# An antibody Fv against a bacterial DUF302 domain-containing protein

Target sequence: MTIAKVEVARFSLTSSKPFDAVVATLRSAIGQPDMIEFFRATRATNNFRDLERVVQSGLGRTGLMLFAEFDLGDILRRETGSETPKIMRFVVGNPLIMKEMVKHVPDAGSYAPVTILIDERPDGVHLSYDQMESYLLPYASAEALAIARDLDAGVTTVMRECAGLKHSDDAARPQE

Starting Fv: VH: QITLKESGPTLVKPTQTLTLTCTFSGFSIHLLNIDSSWIRQPPGKALEWLASISAIHRAHYNPSLKSRLTVTKDTSKNQVVLTMTNMDPVDTATYYCARFDKVAFDYWGQGTLVTVSS VL: DIQMTQSPSSLSTSVGDRVTITCRASQDISKYLAWYQQKPGKAPKLLIYDATKLQSGVASRFSGSGSGTDFTFTISSLQPEDVATYFCQQDYSYPWTFGQGTKLEIK

Modelled complex:
């Protein structure tokens, strides 16, 4: 039996957009396949290329897909009778990227697919994400860390879009 | 408005190394499902795929040219770079960069004609 | 490598005619085939992906069919702006490969 501590870096944004608008932007950015049909399709494939294509068909324009969502605020609202809080957990990922981390660090399978938490607070709508790089740092795999950094960049780019924040101007615009 | 633009020399001498840059506008090459590719077309001939690089920096090369090709990406500049060594007159072609969006090459640059001659 | 062979190599027909171009793969590539249009001095334009699916913004007179090794591209009623060279391309396995092209002209 071993116990290890993992220092986690949480990426956080606050948006002035309404909760429903932030969530709508996320839904437009990611794939939302019917998960029953998705898993049936993956099980029906007979080779990796076909499996790869089924996964690709489930991805949205950002290269992520929704695995599950949880209305965490629902239970709280039912207990109090209030219309608040609004709290949604979105479980998102890309199996074709996840497999590249797991090849080197099997424990990455406990951390992926990742969570984007979106919740409504007095100061605005908060979005949070625990960075995969921080989870994988203790394993000292350069290969897995490089992939984790790329995944983090992809996820945080989506989160900035949801929050109404701009991407890097140098990357998103023609230069003068 | 998604655009791709190739830049680099248009005339190269035999044995020299060609370096071409593709600059992407209107989308981020951080997108996790987008591959960036280089494809060439000699005058009057078929298209030939050269190399691709994925969002996670995984490169694939045409085996017939593999020893001469290197593709890298600079996500901070939204750019992909092709290097091709030991150029020969038979390498004279229009070089395109293109985006592979899961299933096909949906956006192409205008292309740049590279002439290899003494 | 998967070789892609197109037929015919060139074709001359009249406006309004039905045009058919075939593409044969040297091995089974499932449905992983795309069709492109290329006008002189221009980059290719994607028309059809996954053998049968029309790209957004492409006219409905263009269509594709087939799977496995034999694929067909059709223009239901040729228009003057359709004069171009047409290429098939497979993405089943690396290296990605293209057909040699079919040059389409109007009589």
């Amino acid at each position: 039996m071993t116990i290890a501590k993992v220092e986690v870096a949480r990426f956080s944004l606050t948006s002035s957009k309404p909760f429903d608008a932030v969530v709508a932007t996320l839904r437009s950015a990611i794939g939302q396949p019917d998960m029953i049909e998705f898993f049936r399709a993956t099980r029906a494939t007979n080779n990796f290329r076909d499996l790869e294509r089924v996964v690709q068909s489930g991805l949205g324009r950002t290269g992520l897909m929704l695995f599950a969502e949880f209305d965490l605020g629902d239970i709280l609202r039912r207990e109090t009778g209030s219309e608040t809080p609004k709290i949604m957990r979105f479980v998102v990922g890309n199996p074709l990227i996840m497999k590249e981390m797991v090849k080197h660090v099997p424990d990455a399978g406990s951390y992926a697919p990742v969570t984007i938490l979106i919740d409504e607070r007095p100061d605005g709508v908060h979005l949070s994400y625990d960075q995969m790089e921080s989870y994988l740092l203790p394993y000292a795999s350069a290969e897995a860390l490089a992939i984790a950094r790329d995944l983090d960049a992809g996820v945080t780019t989506v989160m900035r879009e949801c929050a109404g924040l701009k991407h890097s101007d140098d990357a998103a615009r023609p230069q003068e | 408005q998604i655009t791709l633009k190739e830049s680099g020399p248009t005339l190269v001498k035999p044995t020299q190394t060609l370096t071409l840059t593709c600059t992407f506008s209107g989308f981020s090459i951080h997108l996790l499902n987008i591959d960036s590719s280089w494809i060439r077309q000699p005058p009057g001939k078929a298209l030939e795929w050269l190399a691709s690089i994925s969002a996670i920096h995984r490169a694939h090369y045409n085996p017939s040219l593999k020893s001469r090709l290197t593709v890298t990406k600079d996500t901070s500049k939204n750019q992909v770079v092709l290097t091709m060594t030991n150029m020969d007159p038979v390498d004279t072609a229009t070089y395109y960069c293109a985006r592979f969006d899961k299933v096909a090459f949906d956006y192409w640059g205008q292309g740049t004609l590279v002439t290899v001659s003494s | 490598d998967i070789q892609m062979t197109q037929s015919p190599s060139s074709l001359s027909t009249s406006v309004g005619d039905r045009v058919t171009i075939t593409c044969r793969a040297s091995q089974d590539i499932s449905k992983y085939l795309a069709w492109y249009q290329q006008k002189p001095g221009k980059a290719p334009k994607l028309l059809i992906y996954d053998a049968t699916k029309l790209q957004s913004g492409v006219a409905s007179r263009f269509s594709g069919s087939g799977s496995g090794t034999d694929f067909t591209f059709t223009i239901s009623s040729l228009q003057p702006e359709d004069v171009a060279t047409y290429f098939c391309q497979q993405d089943y396995s690396y290296p990605w490969t293209f057909g040699q092209g079919t040059k389409l002209e109007i009589k």

The site on this DUF302 protein had three parts: a charged helix carrying Arg49, Asp50, Arg53 and Gln56, a loop from Leu59 to Leu64, and a helical surface including Ile97, Glu100 and residues from Ile147 to Glu161. The light chain and CDR-H3 met the charged helix, while CDR-H1 and CDR-H2 covered the loop and the helical surface.

All structures and binding outcomes here were computed, and none was measured. Residues are numbered sequentially along each chain. Each trial made one mutation in the parent sequence, meaning the best design up to that point.

## The light-chain loops and the edge of CDR-H1

Trial 1, phenylalanine in place of light-chain Tyr92, was a predicted regression from the parent sequence. This CDR-L3 tyrosine had rested against target Arg49 and hydrogen-bonded to it through the backbone. The mutation removed only a hydroxyl, but the variant could not be placed reliably on the target, so its contacts offered no explanation.

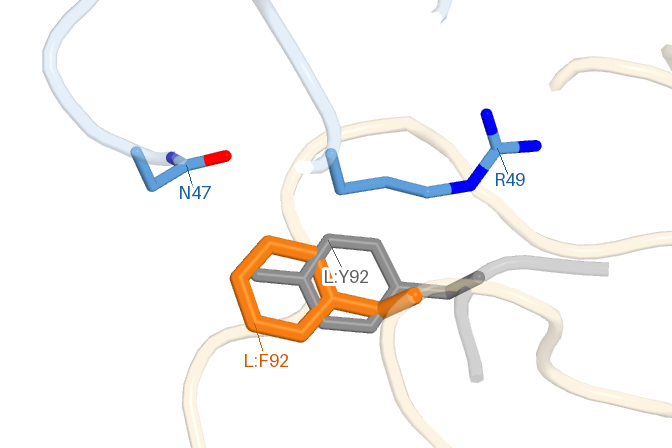
Phenylalanine in place of light-chain Tyr92, with the old side chain gray, the new one orange, and target Asn47 and Arg49 blue. Here and below, any dashes link polar atoms that lie close in one sampled model; the discussion ignores those that don't recur across predictions.

Trial 2 put alanine in place of heavy-chain His30, and modelled binding was enhanced. Both side chains lay against target Ala153, suggesting that a methyl group was enough for this small nonpolar contact. Ala30 was carried forward.

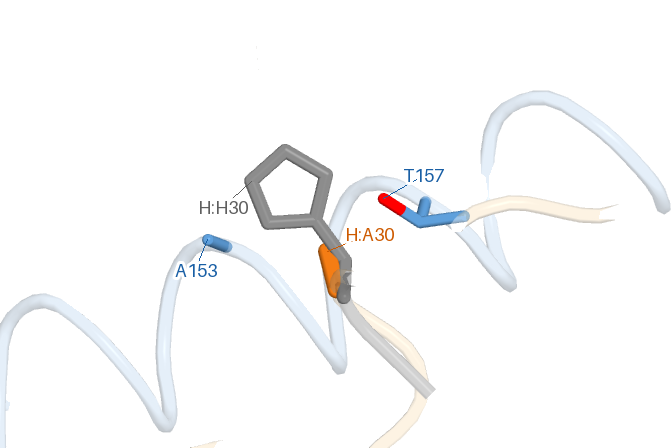
Alanine in place of heavy-chain His30, with target Ala153 and Thr157.

In trial 3, aspartate in place of light-chain Tyr92 kept predicted affinity near the parent's baseline. Packing against target Arg49 disappeared, but the backbone hydrogen bond survived. A negative charge near arginine may have compensated for the ring. Since phenylalanine had fared worse, an aromatic ring alone seemed insufficient here. Tyr92 stayed.

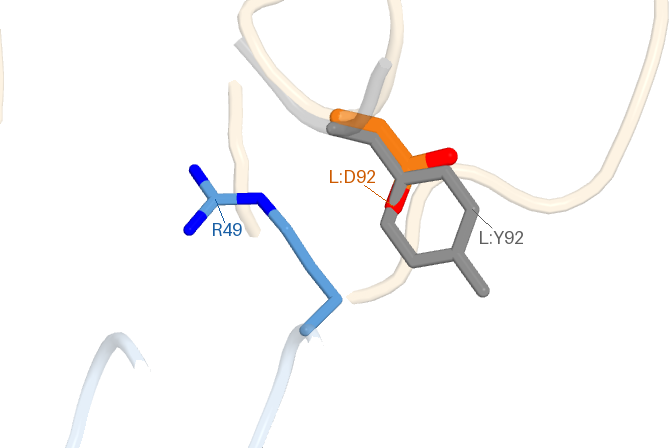
Aspartate in place of light-chain Tyr92, with target Arg49.

The computed effect of trial 4, aspartate in place of heavy-chain Ser28, was unfavorable. Serine had grazed target Thr157 and His167, whereas aspartate brushed only Thr157. CDR-H2 gained packing, but heavy-chain Ala30 left target Ala153, and heavy-chain hydrogen bonds to the backbone of target Leu59 and Gly63 were lost. The cost may therefore have been indirect.

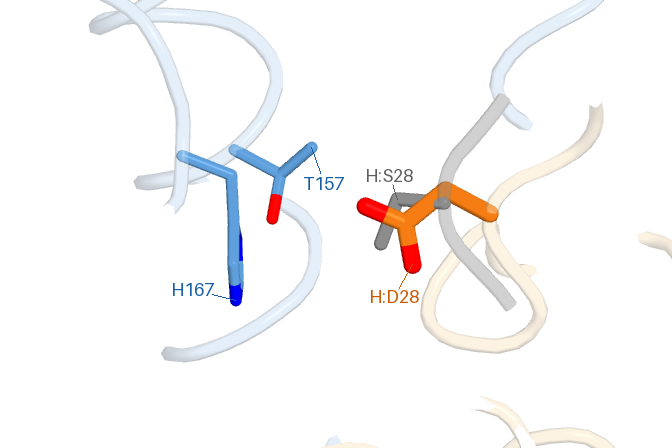
Aspartate in place of heavy-chain Ser28, with target Thr157 and His167.

With tyrosine in place of light-chain Ser30 in trial 5, predicted affinity fell sharply. Serine had only skimmed target Asp50. A bulky ring may not have fitted there, although no dependable complex emerged to confirm this.

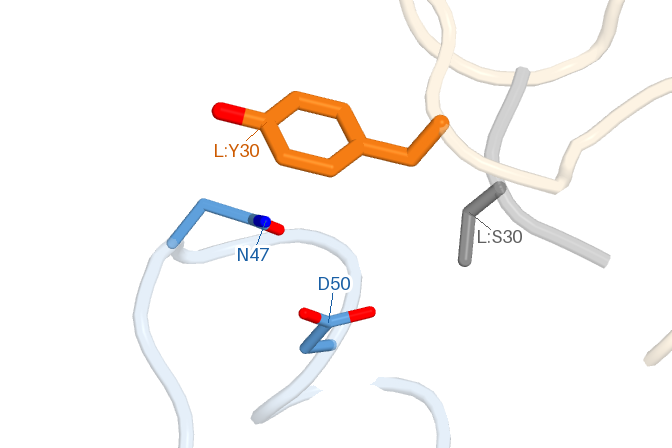
Tyrosine in place of light-chain Ser30, with target Asn47 and Asp50.

## The salt bridges

Trial 6, glutamate in place of light-chain Asp91, was a step back from the parent sequence in modelled binding. Aspartate had formed salt bridges with target Arg49 and Arg53. Glutamate kept the Arg53 bridge and the backbone hydrogen bond to Arg49, but lost the Arg49 bridge. The charge was unchanged, so the extra methylene probably put the carboxylate where it could not serve both arginines.

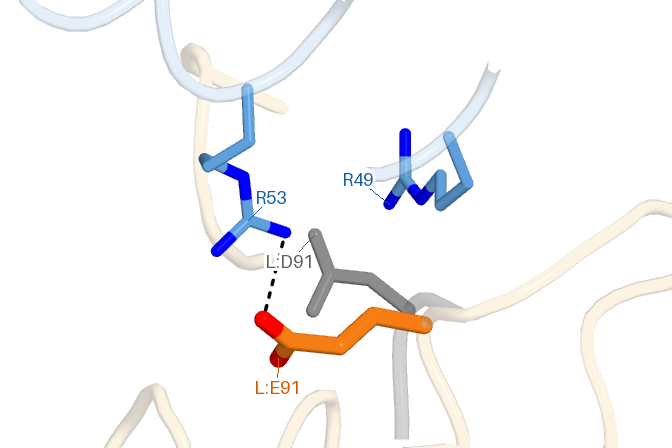
Glutamate in place of light-chain Asp91, with target Arg49 and Arg53.

Trial 7 put histidine in place of heavy-chain Arg58, and predicted binding was impaired. Arginine had formed a salt bridge with target Glu100, despite lying near the like charge of target Lys103. Histidine, shorter and mostly neutral, merely leaned on Glu100, and some contacts elsewhere lapsed. The bridge was apparently worth more than relief from the repulsion.

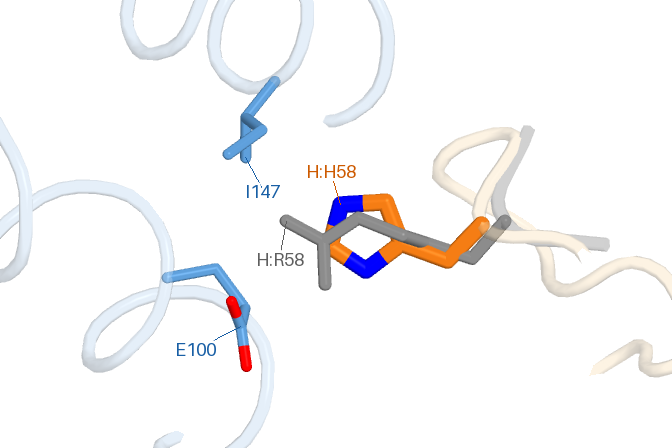
Histidine in place of heavy-chain Arg58, with target Glu100 and Ile147.

In trial 8, lysine in place of light-chain Asp50 lowered computed affinity far below the parent's baseline. This CDR-L2 aspartate had paired with target Arg53. The variant had no trustworthy bound structure, but reversing the charge plausibly turned attraction into repulsion.

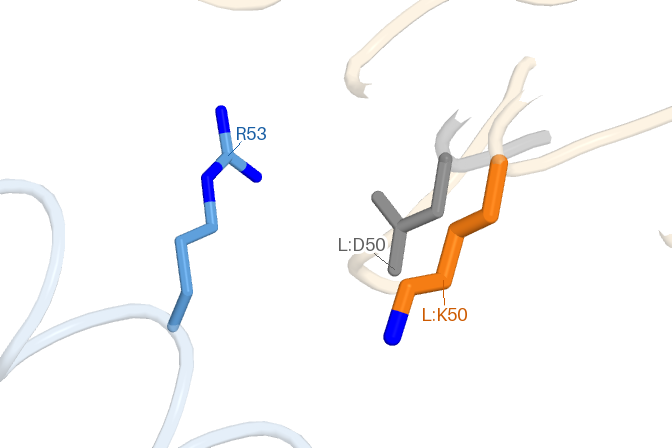
Lysine in place of light-chain Asp50, with target Arg53.

## Between the target loop and the Glu161 helix

The predicted effect of trial 9, tyrosine in place of heavy-chain Leu31, was strongly favorable. Leucine had rested on target Thr62. Tyrosine kept that contact, added packing against target Thr157, and hydrogen-bonded to target Arg61 and Glu161. Its long ring and hydroxyl, which can both donate and accept hydrogen bonds, seemed well suited to spanning loop and helix. Tyr31 joined Ala30 in the parent sequence.

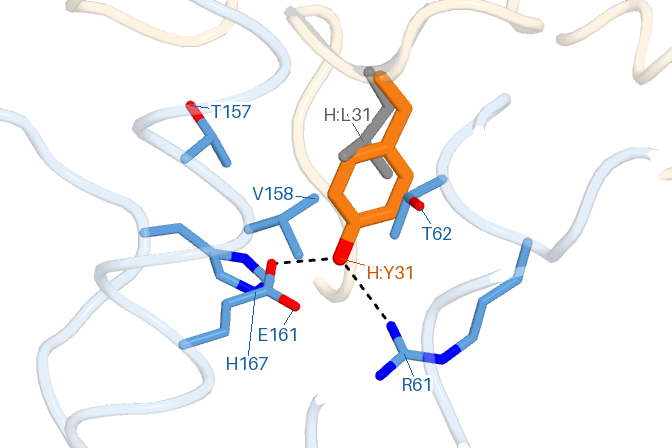
Tyrosine in place of heavy-chain Leu31, with target Arg61, Thr62, Thr157 and Glu161.

With threonine in place of heavy-chain Tyr31 in trial 10, modelled affinity fell steeply. Threonine still touched target Thr62 but lost Arg61, Thr157 and Glu161. A hydroxyl was apparently of little use without the reach to deliver it.

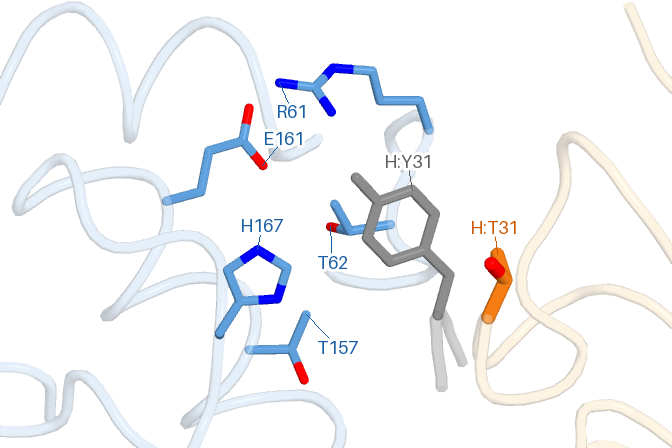
Threonine in place of heavy-chain Tyr31, with target Arg61, Thr62, Thr157 and Glu161.

## Along the charged helix

Trial 11, leucine in place of heavy-chain Lys102, was a predicted regression from the parent sequence. Both residues lay against target Gln56, and heavy-chain Asn33 even gained a hydrogen bond to the backbone of target Gly60. The contacts did not explain the preference for lysine.

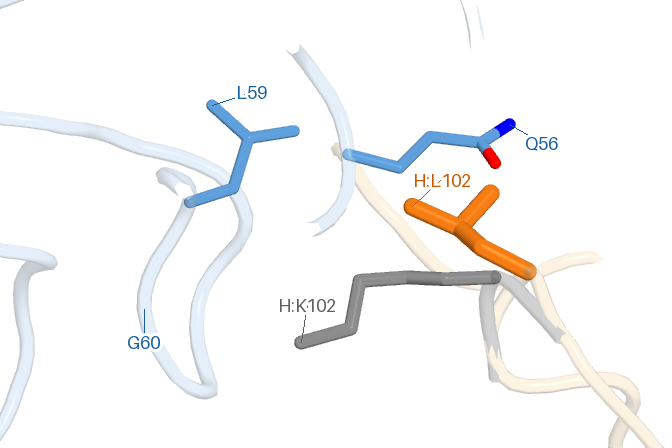
Leucine in place of heavy-chain Lys102, with target Gln56, Leu59 and Gly60.

Trial 12 put tryptophan in place of light-chain Tyr32, and computed binding suffered. Tyrosine had lain against target Arg49 and Arg53 while hydrogen-bonding to target Asp50. Tryptophan kept that bond and the Arg53 contact, but packed against Asp50 instead of Arg49. Aromatic faces pair well with arginine, so this was probably a poor exchange.

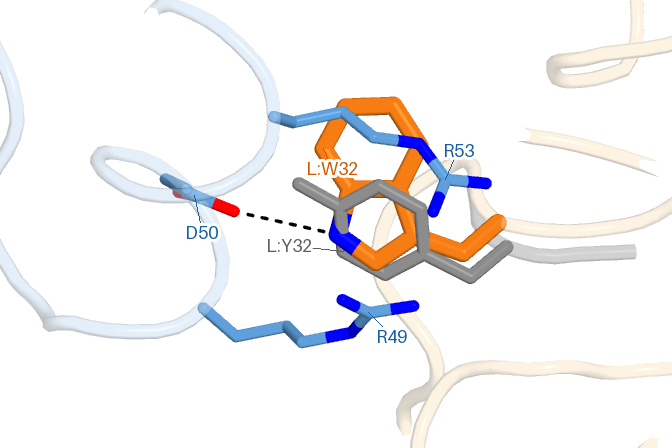
Tryptophan in place of light-chain Tyr32, with target Arg49, Asp50 and Arg53.

## Heavy-chain contacts around target Gly63 and Asp150

In trial 13, serine in place of heavy-chain Leu32 greatly lowered predicted affinity relative to the parent sequence. Leucine had nestled among target Gly63, Leu64, Leu151 and Gly154, with a backbone-to-backbone hydrogen bond to Thr62. Serine only grazed target Arg61. The Fv shifted, and heavy-chain Tyr31 lost its bond to target Glu161, suggesting that leucine's nonpolar bulk had anchored its neighbors too.

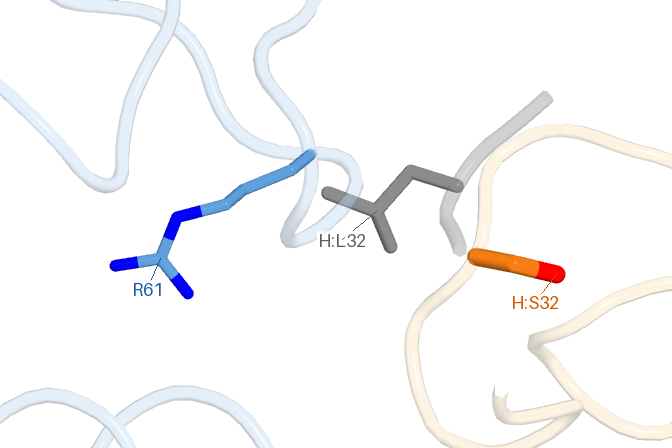
Serine in place of heavy-chain Leu32, with target Arg61 and the old binder laid onto the new pose.

The modelled effect of trial 14, aspartate in place of heavy-chain Asn33, was strongly unfavorable. Both touched target Gly63, but only asparagine hydrogen-bonded to its backbone. Light-chain Tyr92 also lost its bond to target Arg49. Holding a charged carboxylate against the loop backbone without a partner may have been costly.

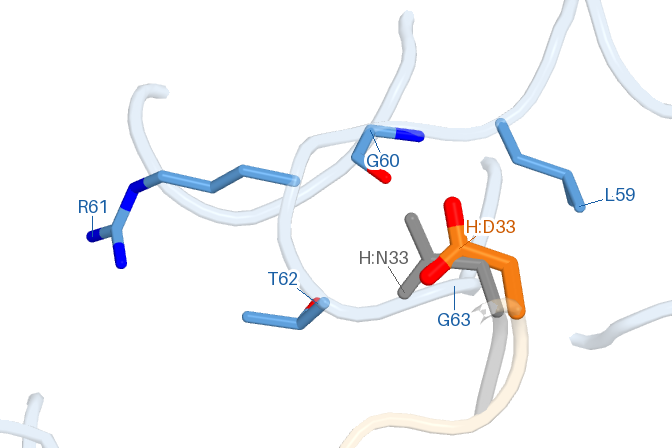
Aspartate in place of heavy-chain Asn33, with target Leu59 through Gly63.

With serine in place of heavy-chain His57 in trial 15, predicted affinity stayed about where it was. Serine preserved the hydrogen bond to target Asp150, so the ring appeared dispensable. The parent sequence kept His57.

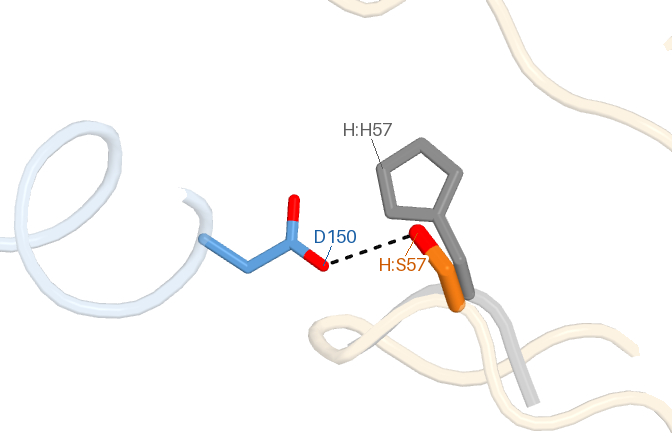
Serine in place of heavy-chain His57, with target Asp150.

Trial 16, serine in place of heavy-chain Asn33, was a predicted improvement on the parent sequence. Serine gave up the hydrogen bond and packing at target Gly63 and only brushed the loop from Leu59 to Gly63, so the contacts did not account for the gain. A small neutral residue may simply have fitted more easily. The result also suggested that aspartate's penalty came from its charge more than from the missing bond. Ser33 was kept.

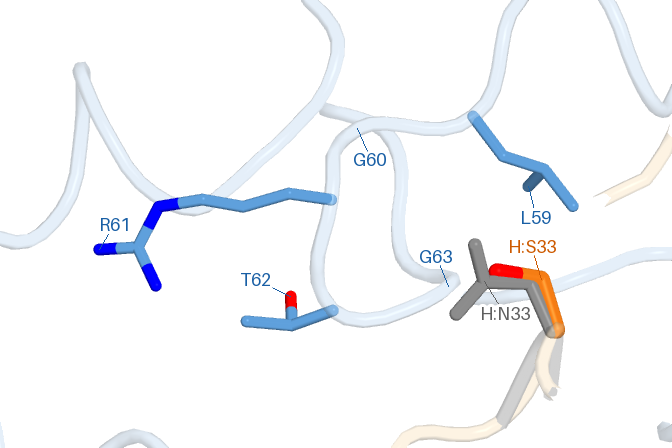
Serine in place of heavy-chain Asn33, with target Leu59 through Gly63.

## The whole interface

The best design carried alanine in place of His30, tyrosine in place of Leu31 and serine in place of Asn33, all in the heavy chain. It was predicted to bind far better than the starting Fv, and its interface was modelled with confidence.

Final Fv: VH: QITLKESGPTLVKPTQTLTLTCTFSGFSIAYLSIDSSWIRQPPGKALEWLASISAIHRAHYNPSLKSRLTVTKDTSKNQVVLTMTNMDPVDTATYYCARFDKVAFDYWGQGTLVTVSS VL: DIQMTQSPSSLSTSVGDRVTITCRASQDISKYLAWYQQKPGKAPKLLIYDATKLQSGVASRFSGSGSGTDFTFTISSLQPEDVATYFCQQDYSYPWTFGQGTKLEIK

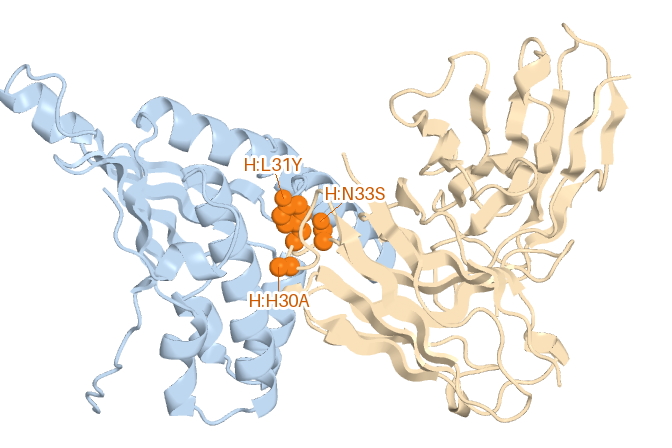
The final complex, with the target pale blue, the binder pale orange, and side chains that differ from the start as orange spheres.

In the heavy chain, the predictions favored a nonpolar anchor at Leu32 beside a long, hydrogen-bonding aromatic at Tyr31, with small neutral residues at 28, 30 and 33. They preferred arginine at 58 opposite target Glu100 and lysine at 102, and accepted histidine or serine at 57 as a partner for target Asp150. Heavy-chain Ile56 and Val103 supplied packing but were never varied.

In the light chain, the predictions favored aspartates at 50 and 91 and tyrosine at 32 around target Arg49 and Arg53, with tyrosine or aspartate rather than phenylalanine at 92. They weighed most heavily against short polar residues at heavy-chain 31 or 32, negative charge at heavy-chain 33, a bulky ring at light-chain 30, and positive charge at light-chain 50.